# A nanobody against a helical face of PTS subunit IIA

The surface covered by this nanobody was a largely helical face of the PTS lactose/cellobiose transporter subunit IIA. It offered a hydrophobic patch of methionine, isoleucine and leucine side chains, with acidic residues, a serine, a histidine and an arginine nearby.

Target sequence: MDEDEISAVAMKVILNAGDARNCLDEATAKLEAFDFDGVEKALEEADQKILLAHNAQTGMIQRQAAGEKFEYSLLLVHAQDTLMTIDAELHLFKRLVPVFKALKAQN

Starting nanobody: EVQLVESGGGQVETGGSLRLSCQASGSSLTNSVTAWFRQRPGKEREFVATIMPINKENTYGSSVKGRFTISRDNAKSTVYLQMNSLKPEDTAVYYCYADTVFNYSWGQGTQVTVSS

The predicted pose of the binder on its target:
Amino acid sequence: MDEDEISAVAMKVILNAGDARNCLDEATAKLEAFDFDGVEKALEEADQKILLAHNAQTGMIQRQAAGEKFEYSLLLVHAQDTLMTIDAELHLFKRLVPVFKALKAQN
Amino acid sequence: EVQLVESGGGQVETGGSLRLSCQASGSSLTNSVTAWFRQRPGKEREFVATIMPINKENTYGSSVKGRFTISRDNAKSTVYLQMNSLKPEDTAVYYCYADTVFNYSWGQGTQVTVSS
């Protein structure tokens, strides 16, 4: 796999991870309005985008497992860091939703 | 927050050239990975070109390699896409993307239309 092909995979990962973060921005706006149904829908969309980002690498992983040699790519490392950071943000957001529901119920 | 504004789109005949600009405001592009994507009619957004903040060769999508050149002017916080030998299949909305350590941004896009 050459540098251009590796970069195309990396940028597809970044594209889908960024779309997931846009969904998290929408979830934040829904949470500010205490629209918990809207929060849940936005988080489901974020999950779908995270899955697409992981799937963008699947073909590359299969080629590497079949013995194709890949050169090191700092851009691919950056893309993976971006994906994992946004995935962690998504999981943290999901864990905090019940806390905000409980706080709203007390008010 | 970094805001990106694309410009330079428009109509051009097959074989012509256009130069797109992406200007950042609110922050510098010096340490950013920057890229161009495009969305052709009825298609998903696809990778066009990327430029790293370090000395490394730029990378291009297979359909544009040899025809398009990405470049950067850090003093102006601007990334360029020089598009030569344009074809009707290059018709798309072109998006600028910048990725910093803590944030990333998309521009709103600029339309490029290549006519016969």

Every structure and binding outcome described here came from computational prediction, not measurement. Numbering runs sequentially along each chain and follows no antibody scheme.

At the start, binder framework residues F37, R45, F47 and W106 covered the region around target M11 and L15. The CDR1 and CDR2 loops reached target L75, while binder T59, Y60 and K65 gathered around target D4. CDR3 lay across target I14, R21 and H78.

## Round 1

The binder replacements V33F in CDR1 and M52L in CDR2 were together predicted to be neutral, and the starting design was kept. V33 had touched only target L75, whereas the larger phenylalanine also reached M11, I14 and H78. However, L52 merely grazed target L74, where methionine had rested against L74 and L75. The pose also shifted, separating binder T59 from target E3 and S7. Gains and losses may have cancelled.

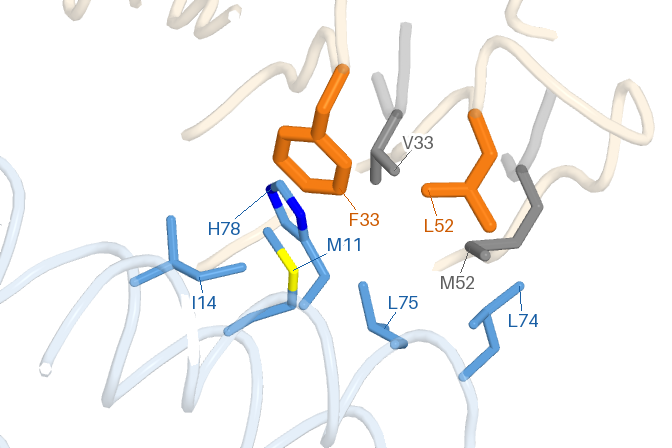
V33F and M52L near target M11, I14, L74, L75 and H78, with old side chains gray, new ones orange and target residues blue. The close-ups each come from a single predicted structure, whose polar contacts are dashed; some don't hold up in repeat predictions, and the text doesn't count them.

## Round 2

With I54F and T59G in CDR2 and D99G and N103F in CDR3, predicted affinity fell. No reliable pose emerged. The glycines removed side chains that had hydrogen-bonded to the target, T59 to S7 and D99 to H78, which plausibly cost more than phenylalanines at two marginal positions could repay.

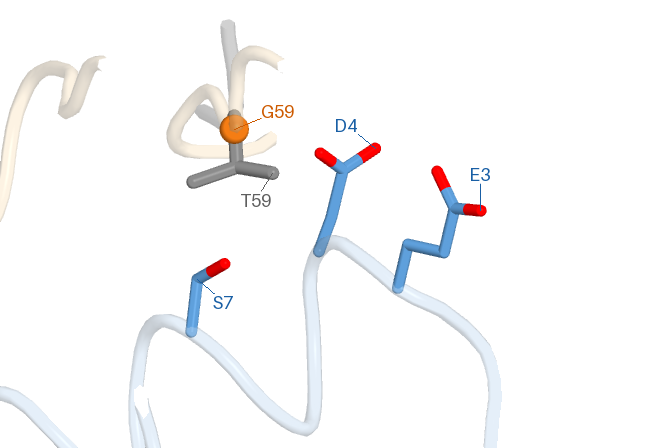
T59G beside target E3, D4 and S7.

## Round 3

The CDR2 pair T50L and T59E scored far below the starting design, and the complex could not be modelled with confidence. T59 had lain against target E3 and D4, so a glutamate there probably met charge repulsion. Leucine may also have crowded the space where T50 had brushed target S7, M11 and L75.

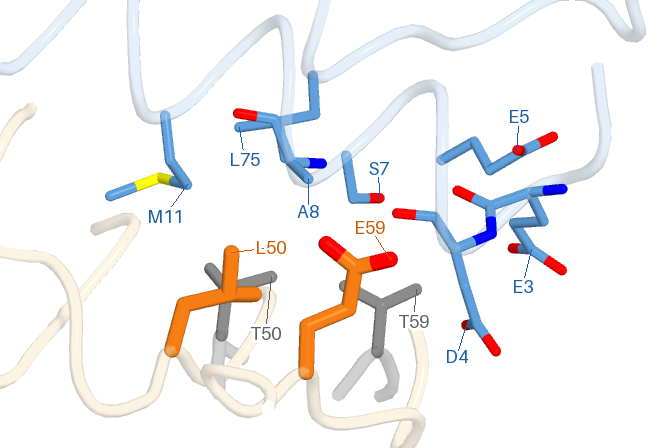
T59E and T50L with target residues including E3, D4, S7, M11 and L75.

## Round 4

T34M in CDR1 and E57K in CDR2 raised predicted affinity, and both were carried forward. Binder E57 had hovered near the like-charged target E3, and lysine turned that encounter into a salt bridge. Position 34 made no persistent target contact in either form, and binder M52 lost its packing against target L74. The charge reversal was the likelier source of the gain, although it was not tested alone.

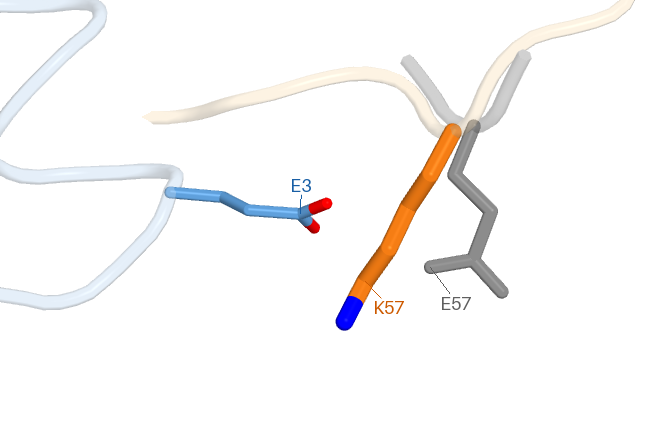
E57K beside target E3.

## Round 5

The combination of T59N in CDR2 and D99W in CDR3 was predicted to be deleterious and was set aside. N59 kept threonine's contacts and added a hydrogen bond to target D4. W99, like the aspartate, touched and hydrogen-bonded to target H78, so its large ring gained no new partner. Meanwhile binder F37 came away from target L15, suggesting that the added bulk was poorly accommodated in this setting.

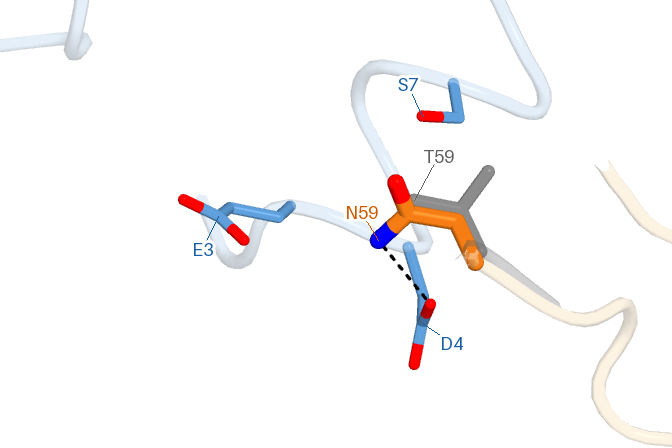
T59N beside target E3, D4 and S7.

## Round 6

M52K and I54F in CDR2, with Y97L and Y104E in CDR3, lowered predicted affinity sharply. Binder M52 had rested on target L75, Y97 on M11 and I14, and Y104 on R21. Placing a charged lysine against leucine was one plausible penalty, but without a dependable pose the cause remained open.

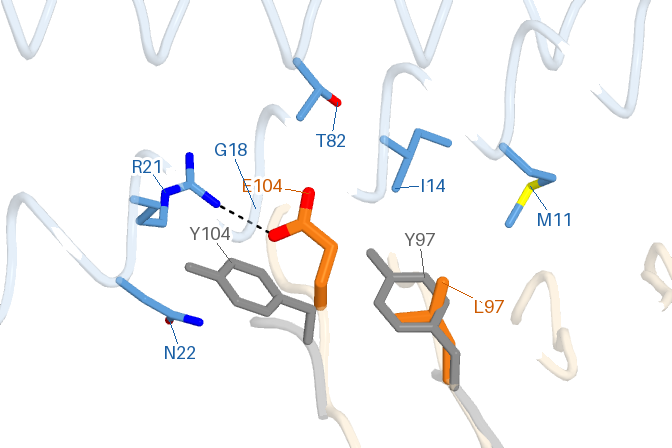
Y104E and Y97L with target residues including M11, I14, G18 and R21.

## Round 7

A variant carrying A35S, I54L, K57Y and Y97S, spread over all three loops, scored far below the best design so far. Its placement on the target was uncertain. Tyrosine at 57 could not preserve the salt bridge to target E3, and serine at 97 offered little hydrophobic surface to target M11 and I14. Either loss could have contributed.

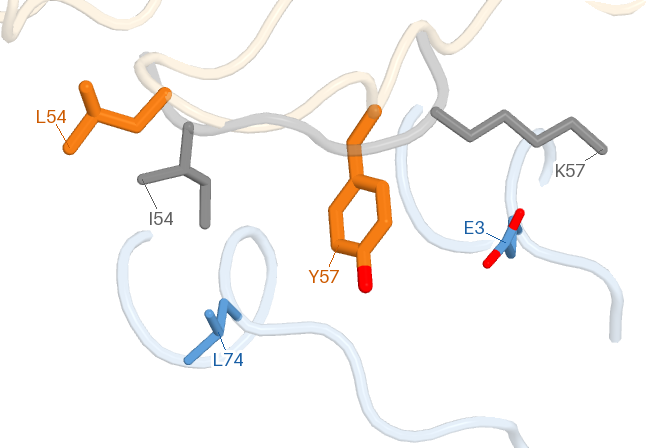
K57Y and I54L near target E3 and L74, with the variant laid onto the earlier design's pose.

## Round 8

When I54V and T59N in CDR2 were combined with Y97L and Y104D in CDR3, predicted affinity rose, and this became the best design so far. The amide of N59 hydrogen-bonded to both target D4 and S7, where threonine had bonded only to S7. V54 lost a marginal contact with target L74.

Both tyrosines gave way to lighter contacts: L97 skimmed target M11 and I14, and D104 skimmed G18 and R21, bringing a complementary charge near the arginine. Elsewhere, binder V33, M52 and D99 gained packing against target H78, L74 and I14 respectively, while binder F47 left target S7. Smaller CDR3 side chains may have let their neighbours settle closer, but no single replacement could be credited.

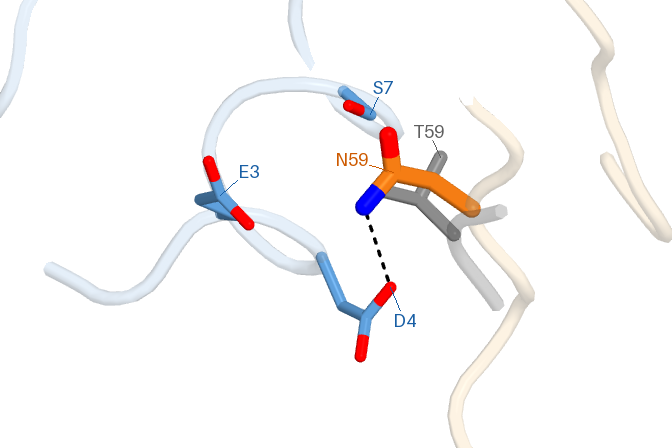
T59N with target E3, D4 and S7.

## Round 9

V54A and N58S in CDR2, together with D99W in CDR3, were predicted to be beneficial, and all were retained. Positions 54 and 58 made no lasting target contact before or after. D99 had touched target I14 and hydrogen-bonded to H78, whereas the tryptophan spread across I14, L75, H78, A79 and T82, a largely nonpolar surface suited to a broad ring. Binder V101 also took over from V33 against target H78, giving up a backbone hydrogen bond to target R21.

The same tryptophan had reached only target H78 in round 5, when the binder still carried Y97 and Y104. Their replacement may have made room for it.

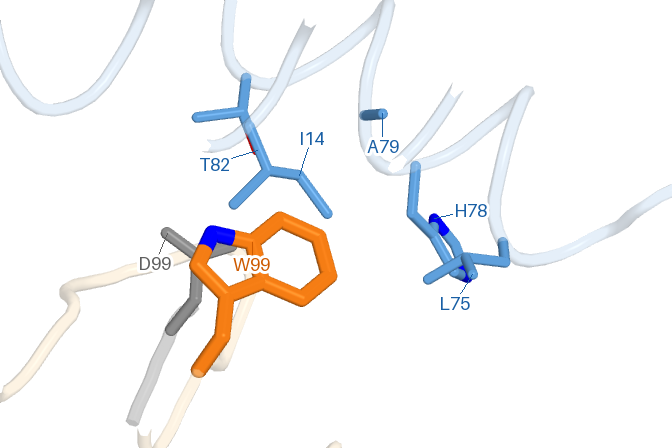
D99W among target I14, L75, H78, A79 and T82.

## Round 10

After N31I in CDR1, N55D in CDR2 and L97W in CDR3, predicted affinity was much lower. Positions 31 and 55 stayed off the target. W97 pressed more fully on target M11 and I14 than leucine had, but binder W99 lost target I14 and A79, and binder M52 lost target L75. The two tryptophans may have competed for space.

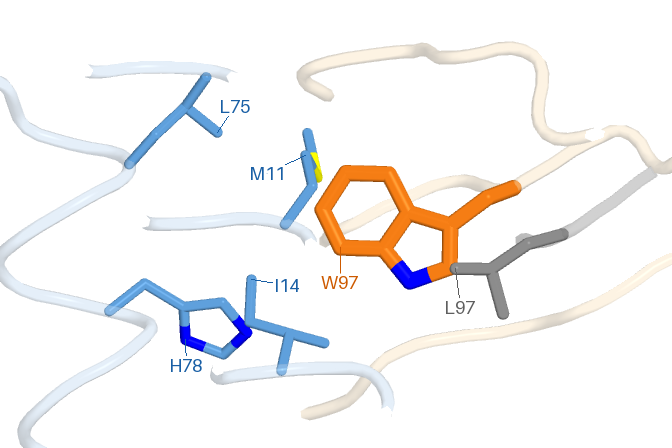
L97W near target M11, I14, L75 and H78.

## Round 11

V33I in CDR1, with L97P and F102L in CDR3, brought a large fall in predicted affinity. I33 added target H78 to valine's contact with L75, and position 102 remained marginal. P97 no longer engaged the target, while binder W99 gained target M11 at the expense of H78, A79 and T82. Proline may have distorted the backbone that positioned the tryptophan.

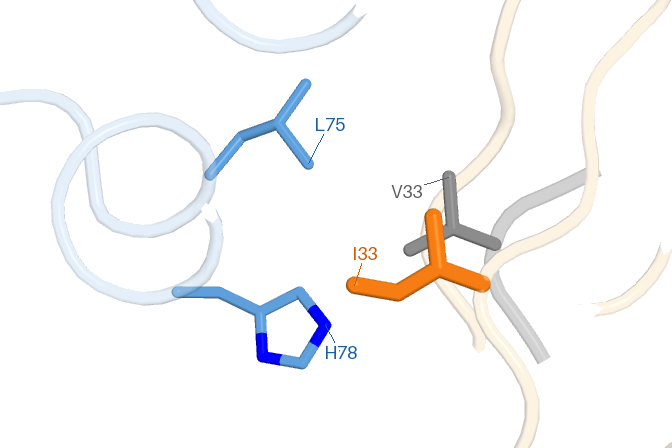
V33I beside target L75 and H78.

## Round 12

M52T in CDR2, with W99F and N103G in CDR3, was predicted to be strongly deleterious. Phenylalanine kept target I14, L75 and H78 and added M11, but missed A79 and T82. The short T52 did not reach target L75, which binder V33 also lost, and G103 gave up a faint contact with target R21. Reduced hydrophobic coverage was a likely explanation.

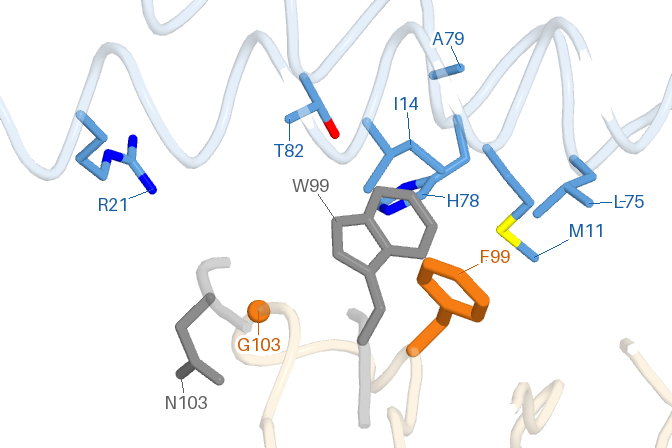
W99F and N103G with target M11, I14, R21, L75, H78, A79 and T82.

## Round 13

The CDR3 pair L97W and V101A scored far below the best design so far. W97 reached target M11, I14 and H78, but binder W99 again lost I14 and A79. Alanine lacked valine's contact with target H78, and binder V33 left target L75. The new packing seemed to displace more useful contacts.

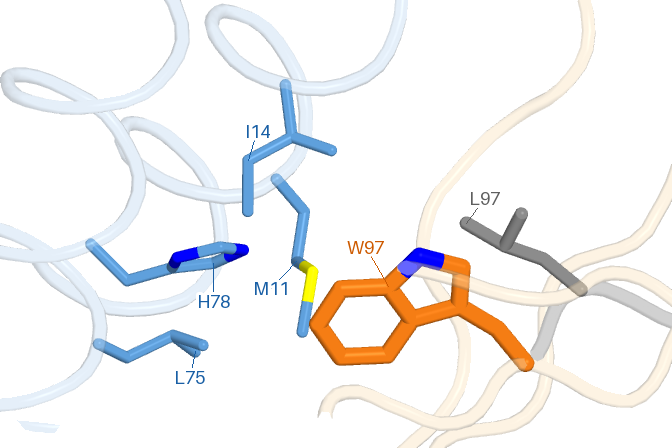
L97W beside target M11, I14, L75 and H78.

## Round 14

With the CDR1 replacements L29S and N31I, predicted affinity fell steeply. Neither position consistently touched the target before or after, although binder M52 slid from target L75 to L74. The contacts did little to explain so large an effect, and a change in loop shape was only a possibility.

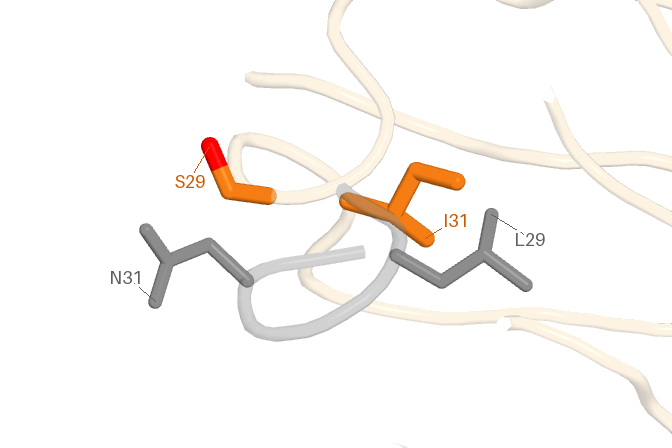
L29S and N31I, with the old binder laid onto the new pose and no target residue close enough to draw.

## Round 15

T50V, K57V and N59Y in CDR2, plus N103Y in CDR3, gave much lower predicted affinity. V50 added target L75 to threonine's contact with M11, while Y103 found no stable partner. V57 forfeited the salt bridge to target E3, and Y59 lay against target E3, D4 and S7 without asparagine's hydrogen bonds. At this polar edge, packing appeared to be a poor substitute for matched charges and hydrogen bonds.

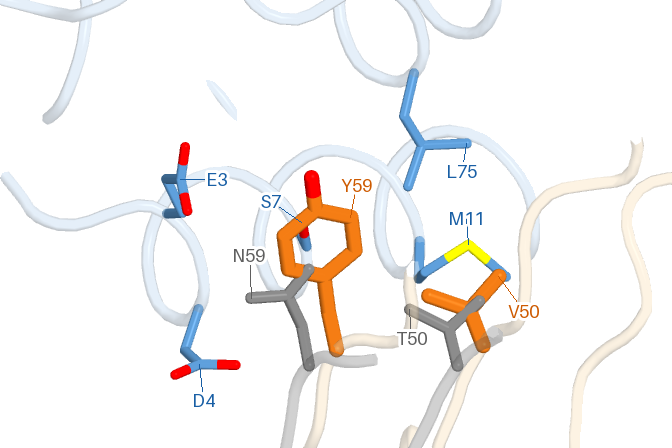
N59Y and T50V near target E3, D4, S7, M11 and L75.

## Round 16

Pairing L29S with L97W was predicted to be highly deleterious. Position 29 stayed clear of the target, while W97 extended leucine's light contacts into packing on target M11, I14 and H78. Binder W99 gained a hydrogen bond to target H78 but lost I14, and binder V33 and M52 both left target L75, again consistent with crowding.

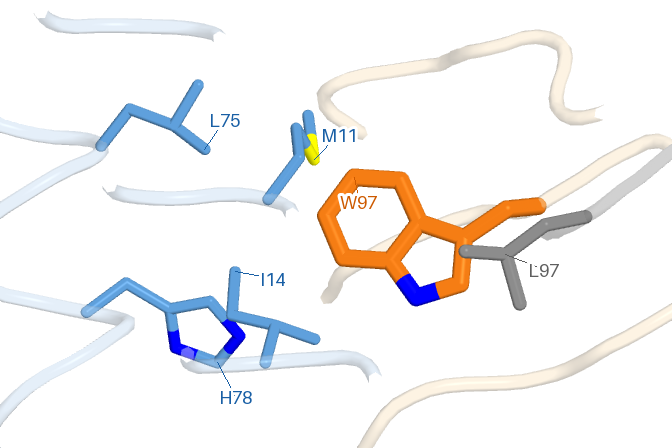
L97W with target M11, I14, L75 and H78.

## Round 17

The variant with T50E in CDR2 and F102W in CDR3 scored far below the best design so far and yielded no trustworthy pose. T50 had rested on target M11, where burying a glutamate would probably be costly. F102 had only brushed target R21, and the effect of enlarging it was unclear.

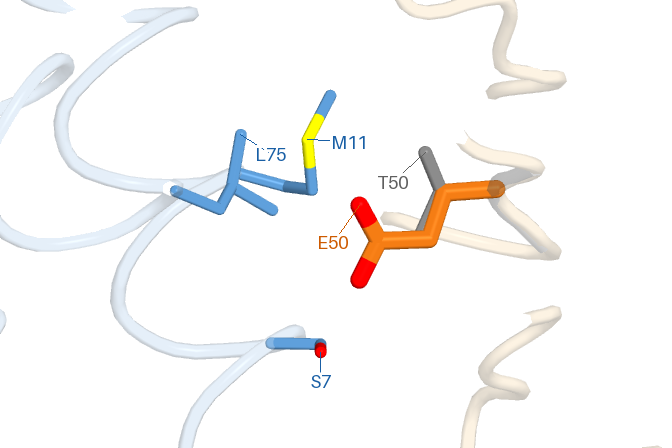
T50E near target S7, M11 and L75, with the variant laid onto the earlier design's pose.

## Round 18

M52T together with L97W lowered predicted affinity greatly. W97 leaned on target M11, I14 and L75, but binder positions 33 and 52 both lost L75. Binder T50 also left target M11, and binder N59 lost its hydrogen bond to target S7. New hydrogen bonds from binder W99 and D104 to target H78 apparently did not compensate.

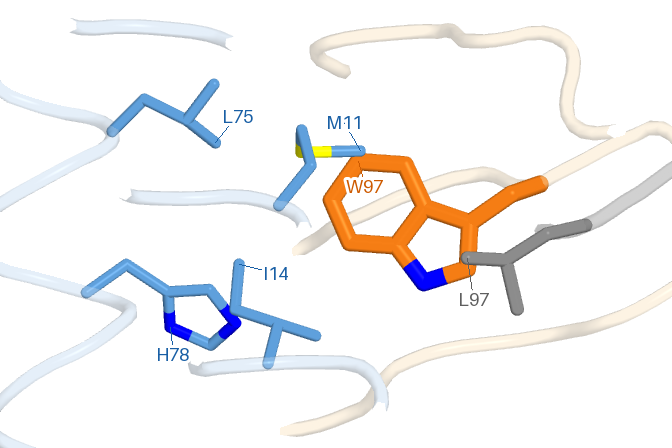
L97W among target M11, I14, L75 and H78.

## Round 19

For N31I combined with L97W, predicted affinity was far lower. Position 31 remained outside the interface, and W97 packed more firmly than leucine on target M11 and I14. However, binder V33 and M52 lost target L75, and binder F37 lost target L15. A locally fuller fit again seemed to loosen the wider interface.

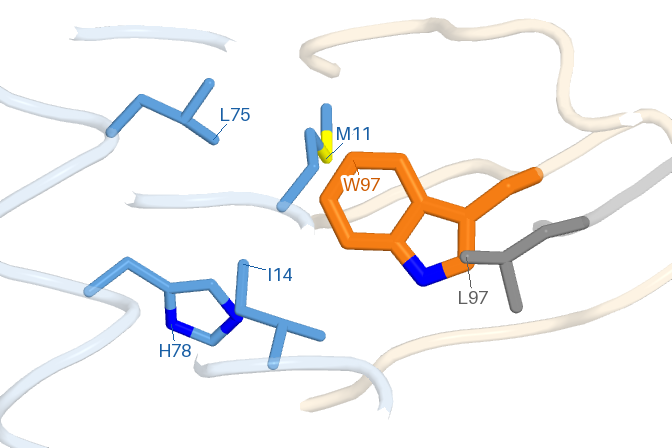
L97W alongside target M11, I14, L75 and H78.

## What the predictions favored

The best design overall came from round 9 and scored far above the start, with moderate confidence in its modelled interface. It carried T34M, I54A, E57K, N58S, T59N, Y97L, D99W and Y104D.

Final nanobody: EVQLVESGGGQVETGGSLRLSCQASGSSLTNSVMAWFRQRPGKEREFVATIMPANKKSNYGSSVKGRFTISRDNAKSTVYLQMNSLKPEDTAVYYCLAWTVFNDSWGQGTQVTVSS

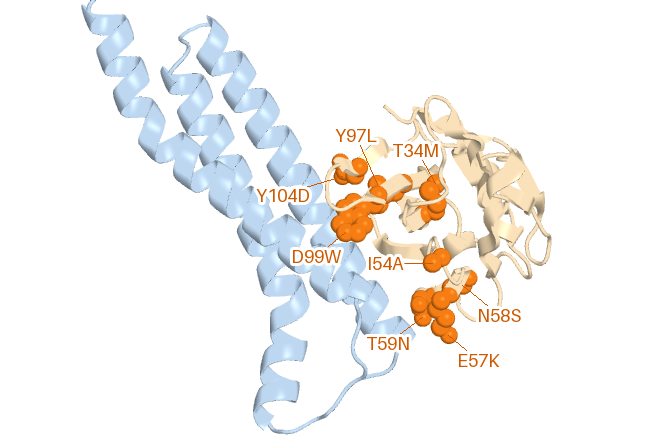
The whole final complex, with the target pale blue, the binder pale orange and side chains that differ from the start shown as orange spheres.

At the hydrophobic centre, the predictions favored tryptophan at binder position 99, spanning target I14, L75, H78, A79 and T82, beside a modestly sized leucine at binder position 97. Nonpolar V33 and M52 on the binder covered target L75, and binder V101 met target H78. Binder F37, F47, T50 and W106 covered the patch formed by target M11 and L15.

Around that centre, they favored complementary polar groups. Binder K57, K65 and R45 formed salt bridges with target E3, D4 and D19 respectively, and binder D104 paired with target R21. A neutral amide at binder position 59 hydrogen-bonded to target D4 and S7.

The predictions disfavored designs with tryptophan or proline at binder position 97 alongside W99, with glycine, glutamate or tyrosine at 59, or with polar residues at 52. The same held for designs that gave up K57 or altered T50, L29 or N31. These replacements always came in combinations, so their individual costs remained inferences. Overall, added bulk was favored where it reached new target surface while leaving the packing on target L75 and the bonds at the acidic edge intact.